# Fitting a nanobody to an acidic ferredoxin surface

A surface that mixes carboxylates with exposed nonpolar groups poses a chemical problem. Covering the nonpolar groups is favorable, but stripping water from the neighboring acids is costly unless the binder supplies new polar partners. The target here, a 2Fe-2S ferredoxin from Alphaproteobacteria, presented such a site, spread over a helix and nearby loops.

Target sequence: MKIFAKDRDGKEIEIEGRDGWTIMEMLREAGLPITAECGGACACATCHVYIDPEWVEKLTPASDMEVDMLDMALAVEPNSRLSCQLTCSEELDGIKVTLAPE

Starting binder, a 121-residue nanobody (VHH): QVQLVESGGRLVQTGGSLRLSCAASGDTFSIDYTGWFRQAPGKEREFVAAIFYSRGSIYYADSVAGRFTISRDNAKNTVALQMNSLKPEDTAIYYCAAADRRTRFGYGGYWGQGTQVTVSS

The predicted pose of the binder on its target:
Amino acid sequence: MKIFAKDRDGKEIEIEGRDGWTIMEMLREAGLPITAECGGACACATCHVYIDPEWVEKLTPASDMEVDMLDMALAVEPNSRLSCQLTCSEELDGIKVTLAPE
Amino acid sequence: QVQLVESGGRLVQTGGSLRLSCAASGDTFSIDYTGWFRQAPGKEREFVAAIFYSRGSIYYADSVAGRFTISRDNAKNTVALQMNSLKPEDTAIYYCAAADRRTRFGYGGYWGQGTQVTVSS
Repeated sequence: MKIFAKDRDGKEIEIEGRDGWTIMEMLREAGLPITAECGGACACATCHVYIDPEWVEKLTPASDMEVDMLDMALAVEPNSRLSCQLTCSEELDGIKVTLAPE
Repeated sequence: QVQLVESGGRLVQTGGSLRLSCAASGDTFSIDYTGWFRQAPGKEREFVAAIFYSRGSIYYADSVAGRFTISRDNAKNTVALQMNSLKPEDTAIYYCAAADRRTRFGYGGYWGQGTQVTVSS
């Protein structure tokens, strides 16, 4: 599956996602500057991304814990998600994400 | 800077109880979250329990719900994990983590060094 990522400078990159891997893991493997201080354990909000509006309704809703964690992040928007909570699958082929500010 | 120190890990028998403590020091005023995580040999680190201070929200992993209790002592800057009815599969290094609210100077996430819990059959 394909992931279309936009970095904080607006540069777009196409990433080949691996089924069962998180979006966070794919962004890091591609060399994008996503901090993920907790290593994807959902113990921080440093894997924060914006989901392109056309994709928001196709995602599994954020858990209550993810919502609480996002509330601690900078520049939270209605389309904010923690990328460590999004798993690559064929249903997400072509997903568009943008790195949130640090 | 915030430093976290876990304590209380030791060897216990199946069915036993332990209380872990996570002590925070340094610039702790902006801390709004503490979580407990564990890692067994050859496994990925997994979530155990968390408390969000401002909302009072508490979360448990399904595998520990009803057996573990997270609590906070604000006066002592400590968070405890009471672990009851321990099983061999609870054997792991237990880590506490803390996070503050994001400011214009960035987001801080902090980890302790871990404490070993071993549950014998």

All structures and binding changes were computed by a model, not measured. Residues are numbered sequentially along each chain rather than by an antibody scheme. A script chose the changes, and each mutant was built from and compared with the parent, meaning the best design up to that point.

## 1. p.Ile58Thr + p.Gly108Tyr

Neither binder Ile58 in CDR2 nor Gly108 in CDR3 had a steady target contact. The variant's predicted engagement with the target intensified, and it became the parent.

The pose shifted. Binder Tyr108 lay against target Glu37 and Ala43, hydrogen bonding to Glu37 through its own backbone and also to the backbone of Ala43. Thr58 found no lasting partner, so the tyrosine was the likelier source of the gain.

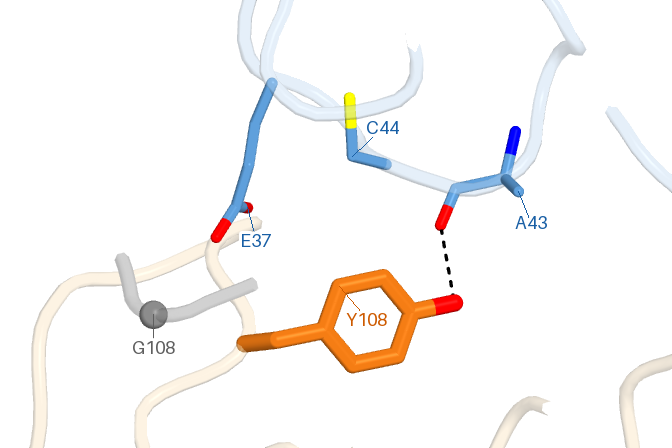
Binder p.Gly108Tyr is shown near target Glu37, Ala43 and Cys44, with the old side chain gray, the new one orange and target residues blue. Throughout, dashed lines are the polar contacts of just the one model drawn; the text goes by what most predictions agree on, which may be fewer bonds.

## 2. p.Tyr108Gly

This change removed the binder ring that rested on target Glu37 and Ala43, while retaining binder Thr58. My read was a large loss in predicted affinity.

Glycine kept the backbone hydrogen bond to target Glu37 but lost the packing and the bond to Ala43. This single reversion isolated the tyrosine side chain as important.

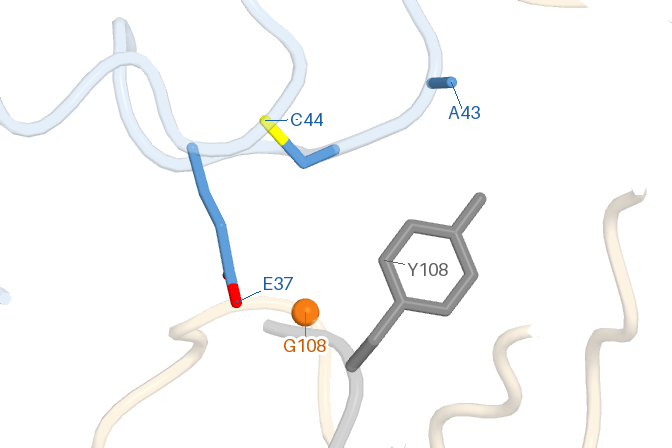
Binder p.Tyr108Gly is shown beside target Glu37, Ala43 and Cys44.

## 3. p.Gly106Val + p.Tyr107Thr

In the parent's CDR3, Gly106 formed backbone-to-backbone hydrogen bonds with target Ala45 and Met72. Binder Tyr107 hydrogen bonded to target Thr35 and Glu102 and lay against Thr35, Glu37 and Thr46. With these changes, affinity was expected to decrease sharply.

Both replacements only grazed the target. Branched valine probably obstructed the close backbone approach that glycine allowed, while threonine lacked tyrosine's reach.

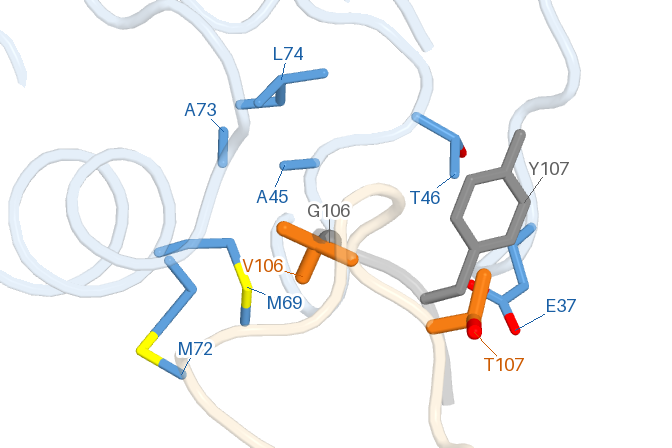
Binder p.Gly106Val + p.Tyr107Thr is shown with target residues including Glu37, Ala45, Thr46 and Met72.

## 4. p.Phe52Asn + p.Phe105Ile

Binder Phe52 in CDR2 covered Asp68, Met69 and Met72 on the target helix, and binder Phe105 in CDR3 met target Ala73 and Leu74. The modelled effect was to reduce binding greatly relative to the parent.

No reliable pose emerged, so new contacts could not be assigned. Losing broad aromatic surfaces was a plausible cause, though neither change was tested alone.

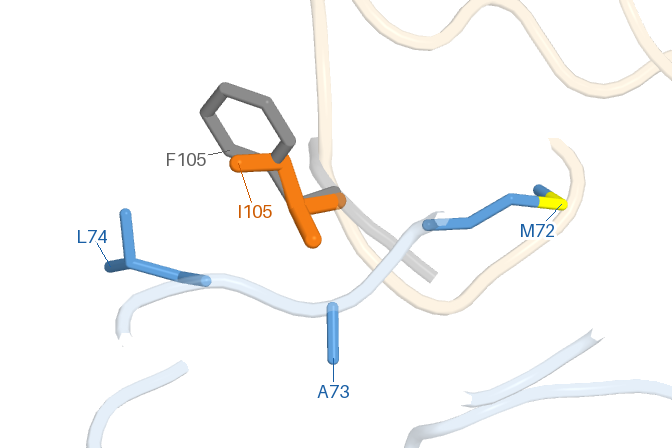
Binder p.Phe105Ile is shown near target Met72, Ala73 and Leu74.

## 5. p.Asp100Ser

Binder Asp100 in CDR3 had no persistent target contact. The binder with serine was predicted to be a stronger hit than the parent, and the change was carried forward.

Ser100 also lacked a steady contact, but neighboring binder Arg101 now leaned on target Met72. Removing a negative charge near an acidic surface may have eased repulsion or let the loop settle; the contacts alone did not establish why.

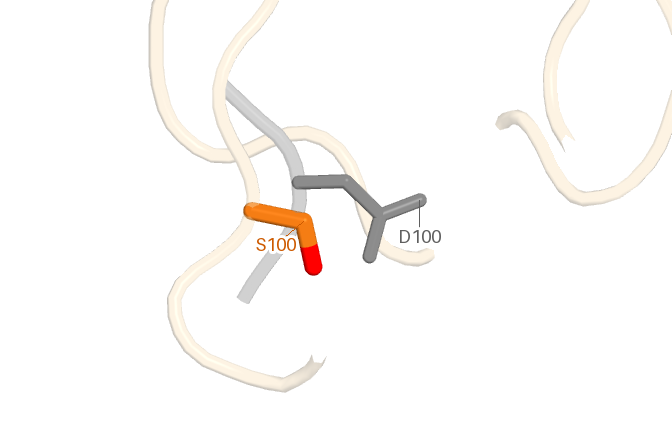
Binder p.Asp100Ser is shown with no target residue close enough to draw.

## 6. p.Ser100Glu + p.Gly106Ser + p.Tyr107Glu

Binder Ser100 had no steady partner, Gly106 paired with the target backbone, and Tyr107 bonded to target Thr35 and Glu102. This variant was computed to be a much weaker binder than the parent.

The pose moved, and the new residues made only glancing contact. Added carboxylates probably suited this acidic site poorly, compounding the lost hydrogen bonds.

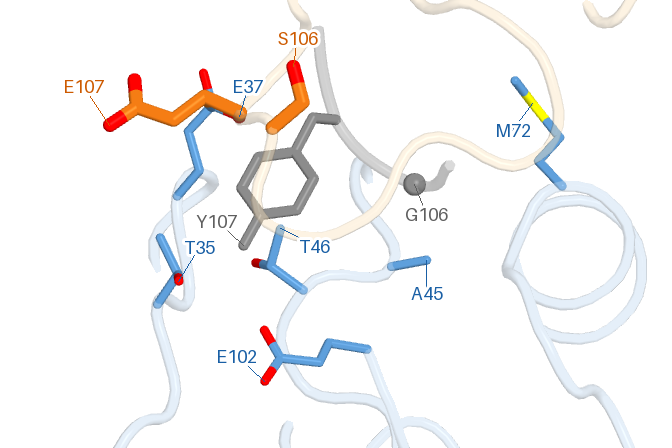
Binder p.Gly106Ser + p.Tyr107Glu is shown with target Thr35, Glu37, Ala45, Thr46, Met72 and Glu102.

## 7. p.Gly106Ser + p.Tyr108Leu

Binder Gly106 linked the backbones of target Ala45 and Met72, while binder Tyr108 spanned target Glu37 and Ala43. Predicted engagement faded.

Serine retained the bond to target Ala45 but not Met72, and leucine held Glu37 but not Ala43. Partial preservation of these contacts may explain why the loss was clear without being severe.

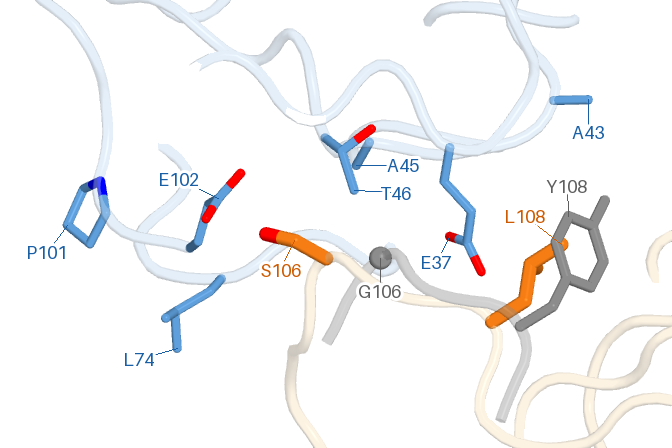
Binder p.Gly106Ser + p.Tyr108Leu is shown with target residues including Glu37, Ala43, Ala45 and Thr46.

## 8. p.Asp32Ile + p.Tyr107Arg + p.Tyr108Leu

Binder Asp32 in CDR1 touched target Met72, and the adjacent CDR3 tyrosines lay on the target loops around Glu37. My read was probably a large loss in affinity, going by the model.

Binder Ile32 still met target Met72, and Arg107 formed a salt bridge with target Glu102. That charge pair apparently could not compensate for losing Tyr107's packing and Tyr108's hold on target Ala43.

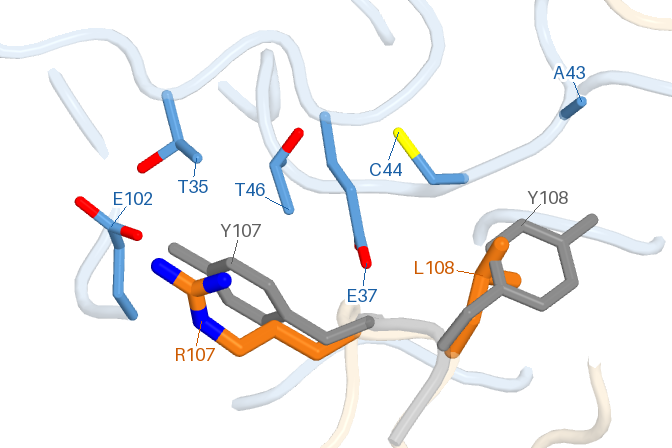
Binder p.Tyr107Arg + p.Tyr108Leu is shown with target residues including Thr35, Glu37, Ala43 and Glu102.

## 9. p.Phe52Asn + p.Arg55Tyr + p.Arg101Ile

These binder positions faced the target helix: Phe52 lay across it, CDR2 Arg55 formed a salt bridge with target Asp68, and Arg101 touched target Met72. With these replacements, predicted affinity decreased steeply.

The model could not place the mutant with confidence. Removing positive charges and an aromatic ring plausibly spoiled the match to an acidic, methionine-rich helix.

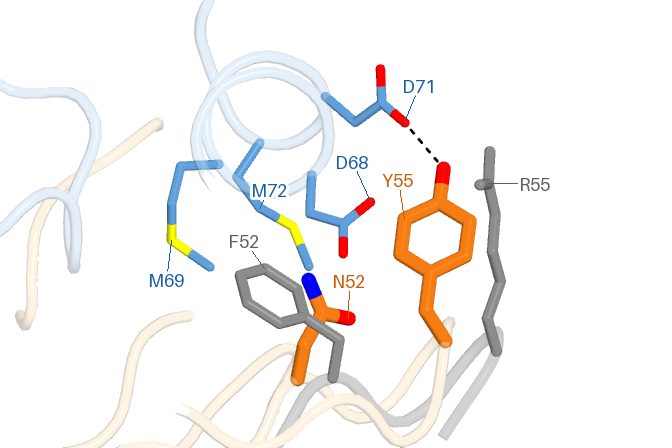
Binder p.Phe52Asn + p.Arg55Tyr is shown near target Asp68, Met69, Asp71 and Met72.

## 10. p.Phe52Ala + p.Ser57Glu + p.Tyr107Arg

Binder Phe52 covered the helix, CDR2 Ser57 hydrogen bonded to target Asp68, and Tyr107 bridged target Thr35 and Glu102. The computed effect on binding was to reduce it substantially.

Binder Ala52 lost steady contact, and Glu57 put a like charge beside target Asp68. Arg107 reached target Thr46 and paired with Glu102, but lost packing and repulsion probably outweighed this.

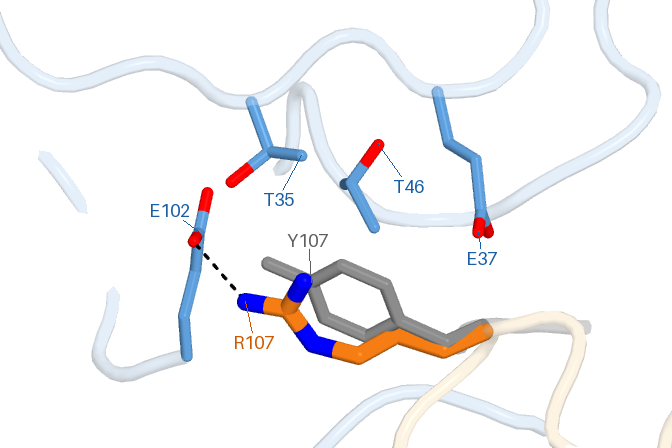
Binder p.Tyr107Arg is shown with target Thr35, Glu37, Thr46 and Glu102.

## 11. p.Tyr33Gly + p.Ser57Asn

Binder Tyr33 in CDR1 rested on target Met69 and Met72, while Ser57 bonded to target Asp68. This binder was a far weaker predicted hit than the parent.

Asn57 preserved the hydrogen bond, but Gly33 made no lasting contact. The pose shifted, and binder Phe105 left target Ala73 and Leu74. Losing the ring over the methionines seemed the likelier cause.

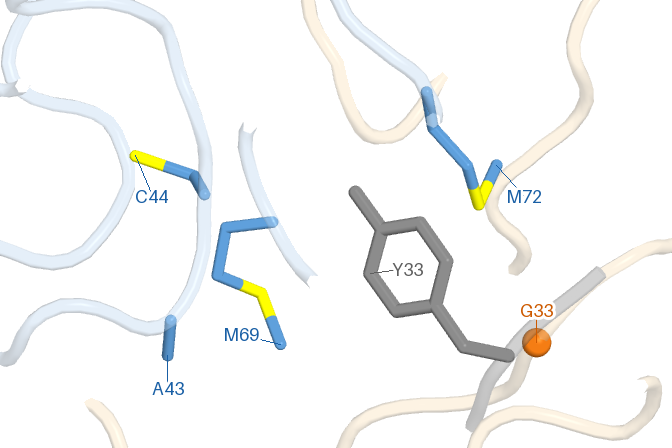
Binder p.Tyr33Gly is shown near target Ala43, Cys44, Met69 and Met72.

## 12. p.Phe52Tyr + p.Ser57Pro

Binder Phe52 and Ser57 both contacted target Asp68, with the ring extending to Met69 and Met72. The variant was modelled as a much weaker binder than the parent.

Tyrosine kept the same packing partners, whereas proline only brushed target Asp68. The lost hydrogen bond, proline's constraint on CDR2 or a poorly accommodated tyrosine hydroxyl could each have contributed.

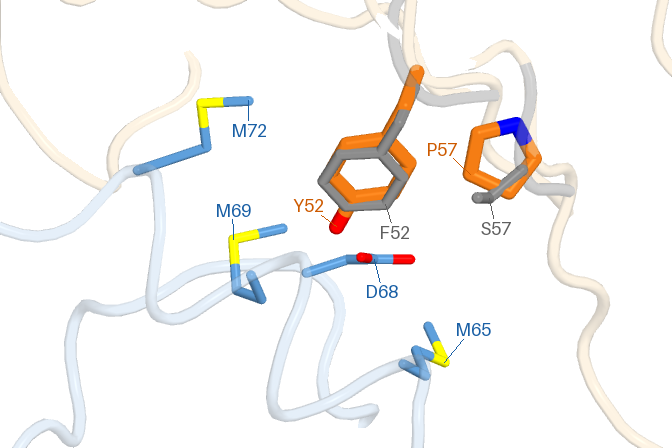
Binder p.Phe52Tyr + p.Ser57Pro is shown with target Met65, Asp68, Met69 and Met72.

## 13. p.Ser57Lys + p.Tyr107Phe + p.Tyr108Lys

Binder Ser57 bonded to target Asp68, and both tyrosines combined packing with hydrogen bonds to the target loops. Engagement was predicted to fade dramatically.

Binder Lys57 gained a salt bridge to target Asp68, but the pose changed. Phe107 moved onto target Cys44 and Met69, and Lys108 onto target Thr35. This suggested that the tyrosines' polar contacts had helped position CDR3.

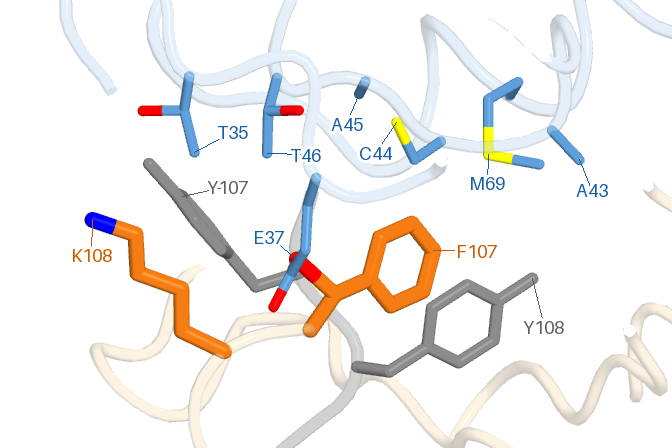
Binder p.Tyr107Phe + p.Tyr108Lys is shown with target residues including Thr35, Glu37, Ala43, Cys44 and Met69.

## 14. p.Ser54Asp + p.Tyr59Ile + p.Ala99Met

Binder Ser54 in CDR2 and Ala99 in CDR3 had no steady contacts. CDR2 Tyr59 lay against target Asp64, Met65 and Asp68, hydrogen bonding to Asp68 and the Asp64 backbone. My read was a large gain in predicted affinity, and this mutant became the parent.

Binder Met99 reached target Cys44, Met69 and Met72, while Ile59 settled against target Ala43 and Met65. Binder Asp54 found no regular partner. Better nonpolar packing between loop and helix probably outweighed the lost hydrogen bonds, although no single change could be credited.

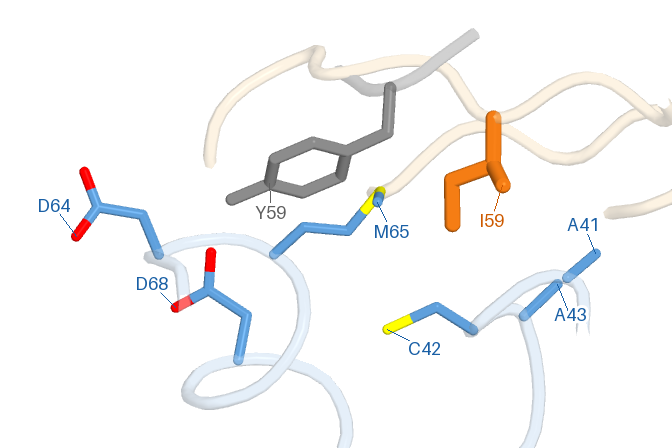
Binder p.Tyr59Ile is shown with target residues including Ala43, Asp64, Met65 and Asp68.

## 15. p.Ile59Ala + p.Ser100Leu + p.Gly106Val

Binder Ile59 contacted target Ala43 and Met65, Ser100 skimmed target Met72, and Gly106 paired with the target backbone. With these changes, affinity was expected to fall greatly.

No dependable pose was obtained. Trimming a packing side chain while crowding CDR3 was a possible explanation, consistent with the earlier Val106 mutant.

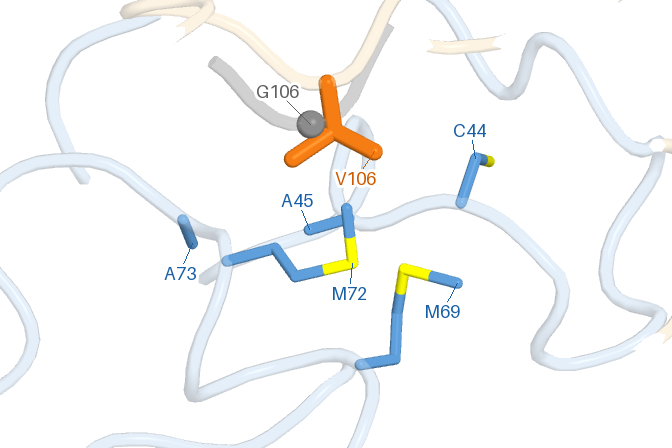
Binder p.Gly106Val is shown near target Cys44, Ala45, Met69, Met72 and Ala73.

## 16. p.Tyr108Gly

In this parent, binder Tyr108 still held target Glu37 and Ala43. The predicted effect of removing it was to reduce binding severely.

This time the binding orientation itself became uncertain. The added packing elsewhere apparently had not made the tyrosine dispensable.

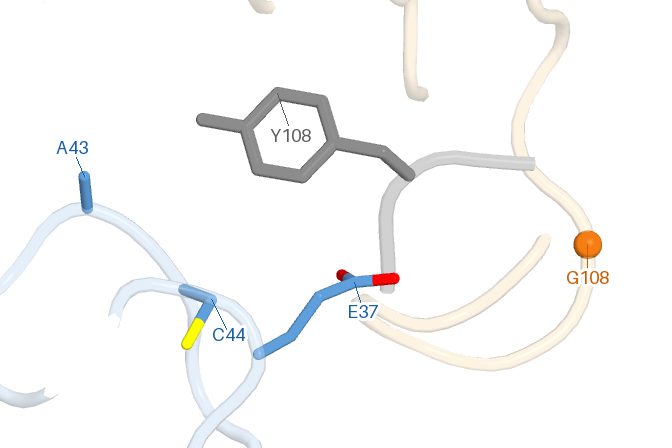
Binder p.Tyr108Gly is laid onto the parent's pose beside target Glu37, Ala43 and Cys44.

## 17. p.Asp32Lys + p.Ser100Met

Binder Asp32 rested against target Met72, which binder Ser100 touched only lightly. The mutant was computed to be a far weaker hit than the parent.

Its placement was too uncertain to explain the loss through contacts. Longer side chains may have crowded the space near target Met72, despite a charge change that seemed suited to an acidic surface.

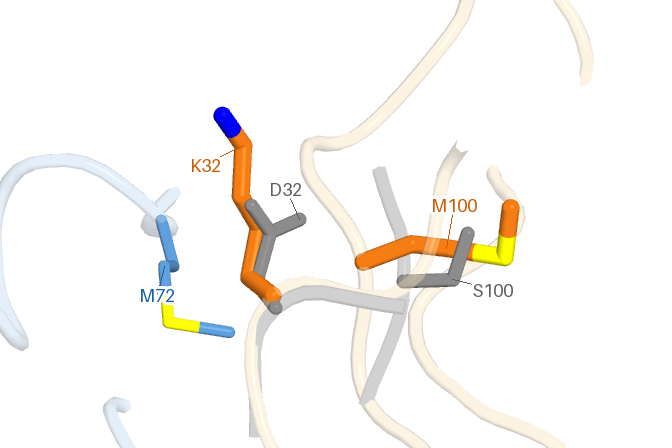
Binder p.Asp32Lys + p.Ser100Met is shown beside target Met72.

## 18. p.Gly56Asp + p.Tyr107Ser

Binder Gly56 in CDR2 had no steady contact, whereas Tyr107 engaged target Thr35, Glu37, Thr46 and Glu102. This variant was predicted to be a much weaker binder than the parent.

Binder Asp56 gained no stable contact, and Ser107 merely grazed target Glu37 and Thr46. Binder Arg104 also lost its salt bridge to target Glu102. A hydroxyl without the ring's reach was probably insufficient, though the added acid may also have hurt.

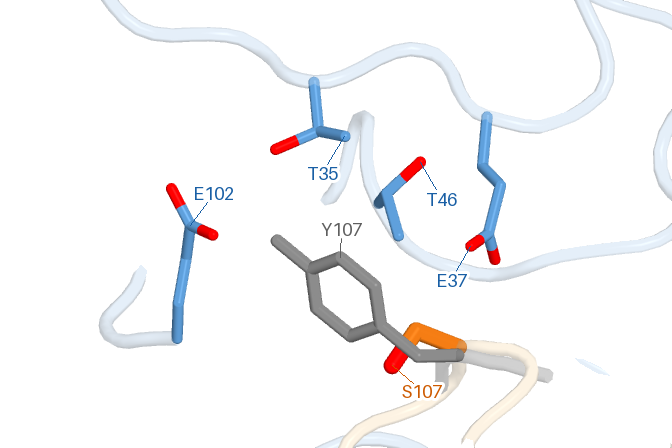
Binder p.Tyr107Ser is shown with target Thr35, Glu37, Thr46 and Glu102.

## The resulting design and what the predictions favor

The best design was mutant 14, carrying p.Ser54Asp + p.Ile58Thr + p.Tyr59Ile + p.Ala99Met + p.Asp100Ser + p.Gly108Tyr relative to the start. Its interface was confidently modelled, and its predicted binding was far better than the starting binder's.

Final sequence: QVQLVESGGRLVQTGGSLRLSCAASGDTFSIDYTGWFRQAPGKEREFVAAIFYDRGSTIYADSVAGRFTISRDNAKNTVALQMNSLKPEDTAIYYCAAMSRRTRFGYYGYWGQGTQVTVSS

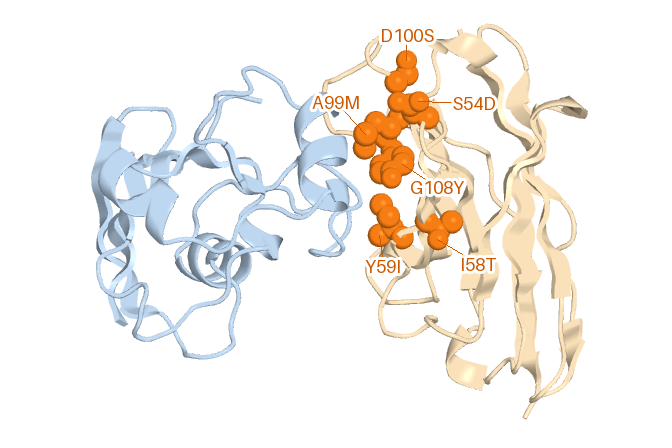
The whole final complex shows the target in pale blue and the binder in pale orange, with side chains that differ from the start as orange spheres.

Against the target loops, the predictions favored glycine at binder position 106 for close backbone pairing, followed by tyrosines at 107 and 108 for combined packing and hydrogen bonding. Tyr108 had the most direct support, along with small, neutral serine over aspartate at 100. The other preferences were inferred from combined changes.

Over the target's methionines and nearby nonpolar residues, the favored binder placed aromatic rings at 33, 52 and 105, isoleucine at 59 and methionine at 99. Its arginines at 55, 101 and 104 paired with target Asp68, Asp71 and Glu102, respectively.

The predictions argued against shrinking the interface aromatics at binder positions 33, 52, 107 and 108, adding bulk at 100 or 106, and placing acids directly beside target carboxylates. They favored preserving the loop-binding tyrosines over trading them for a new salt bridge.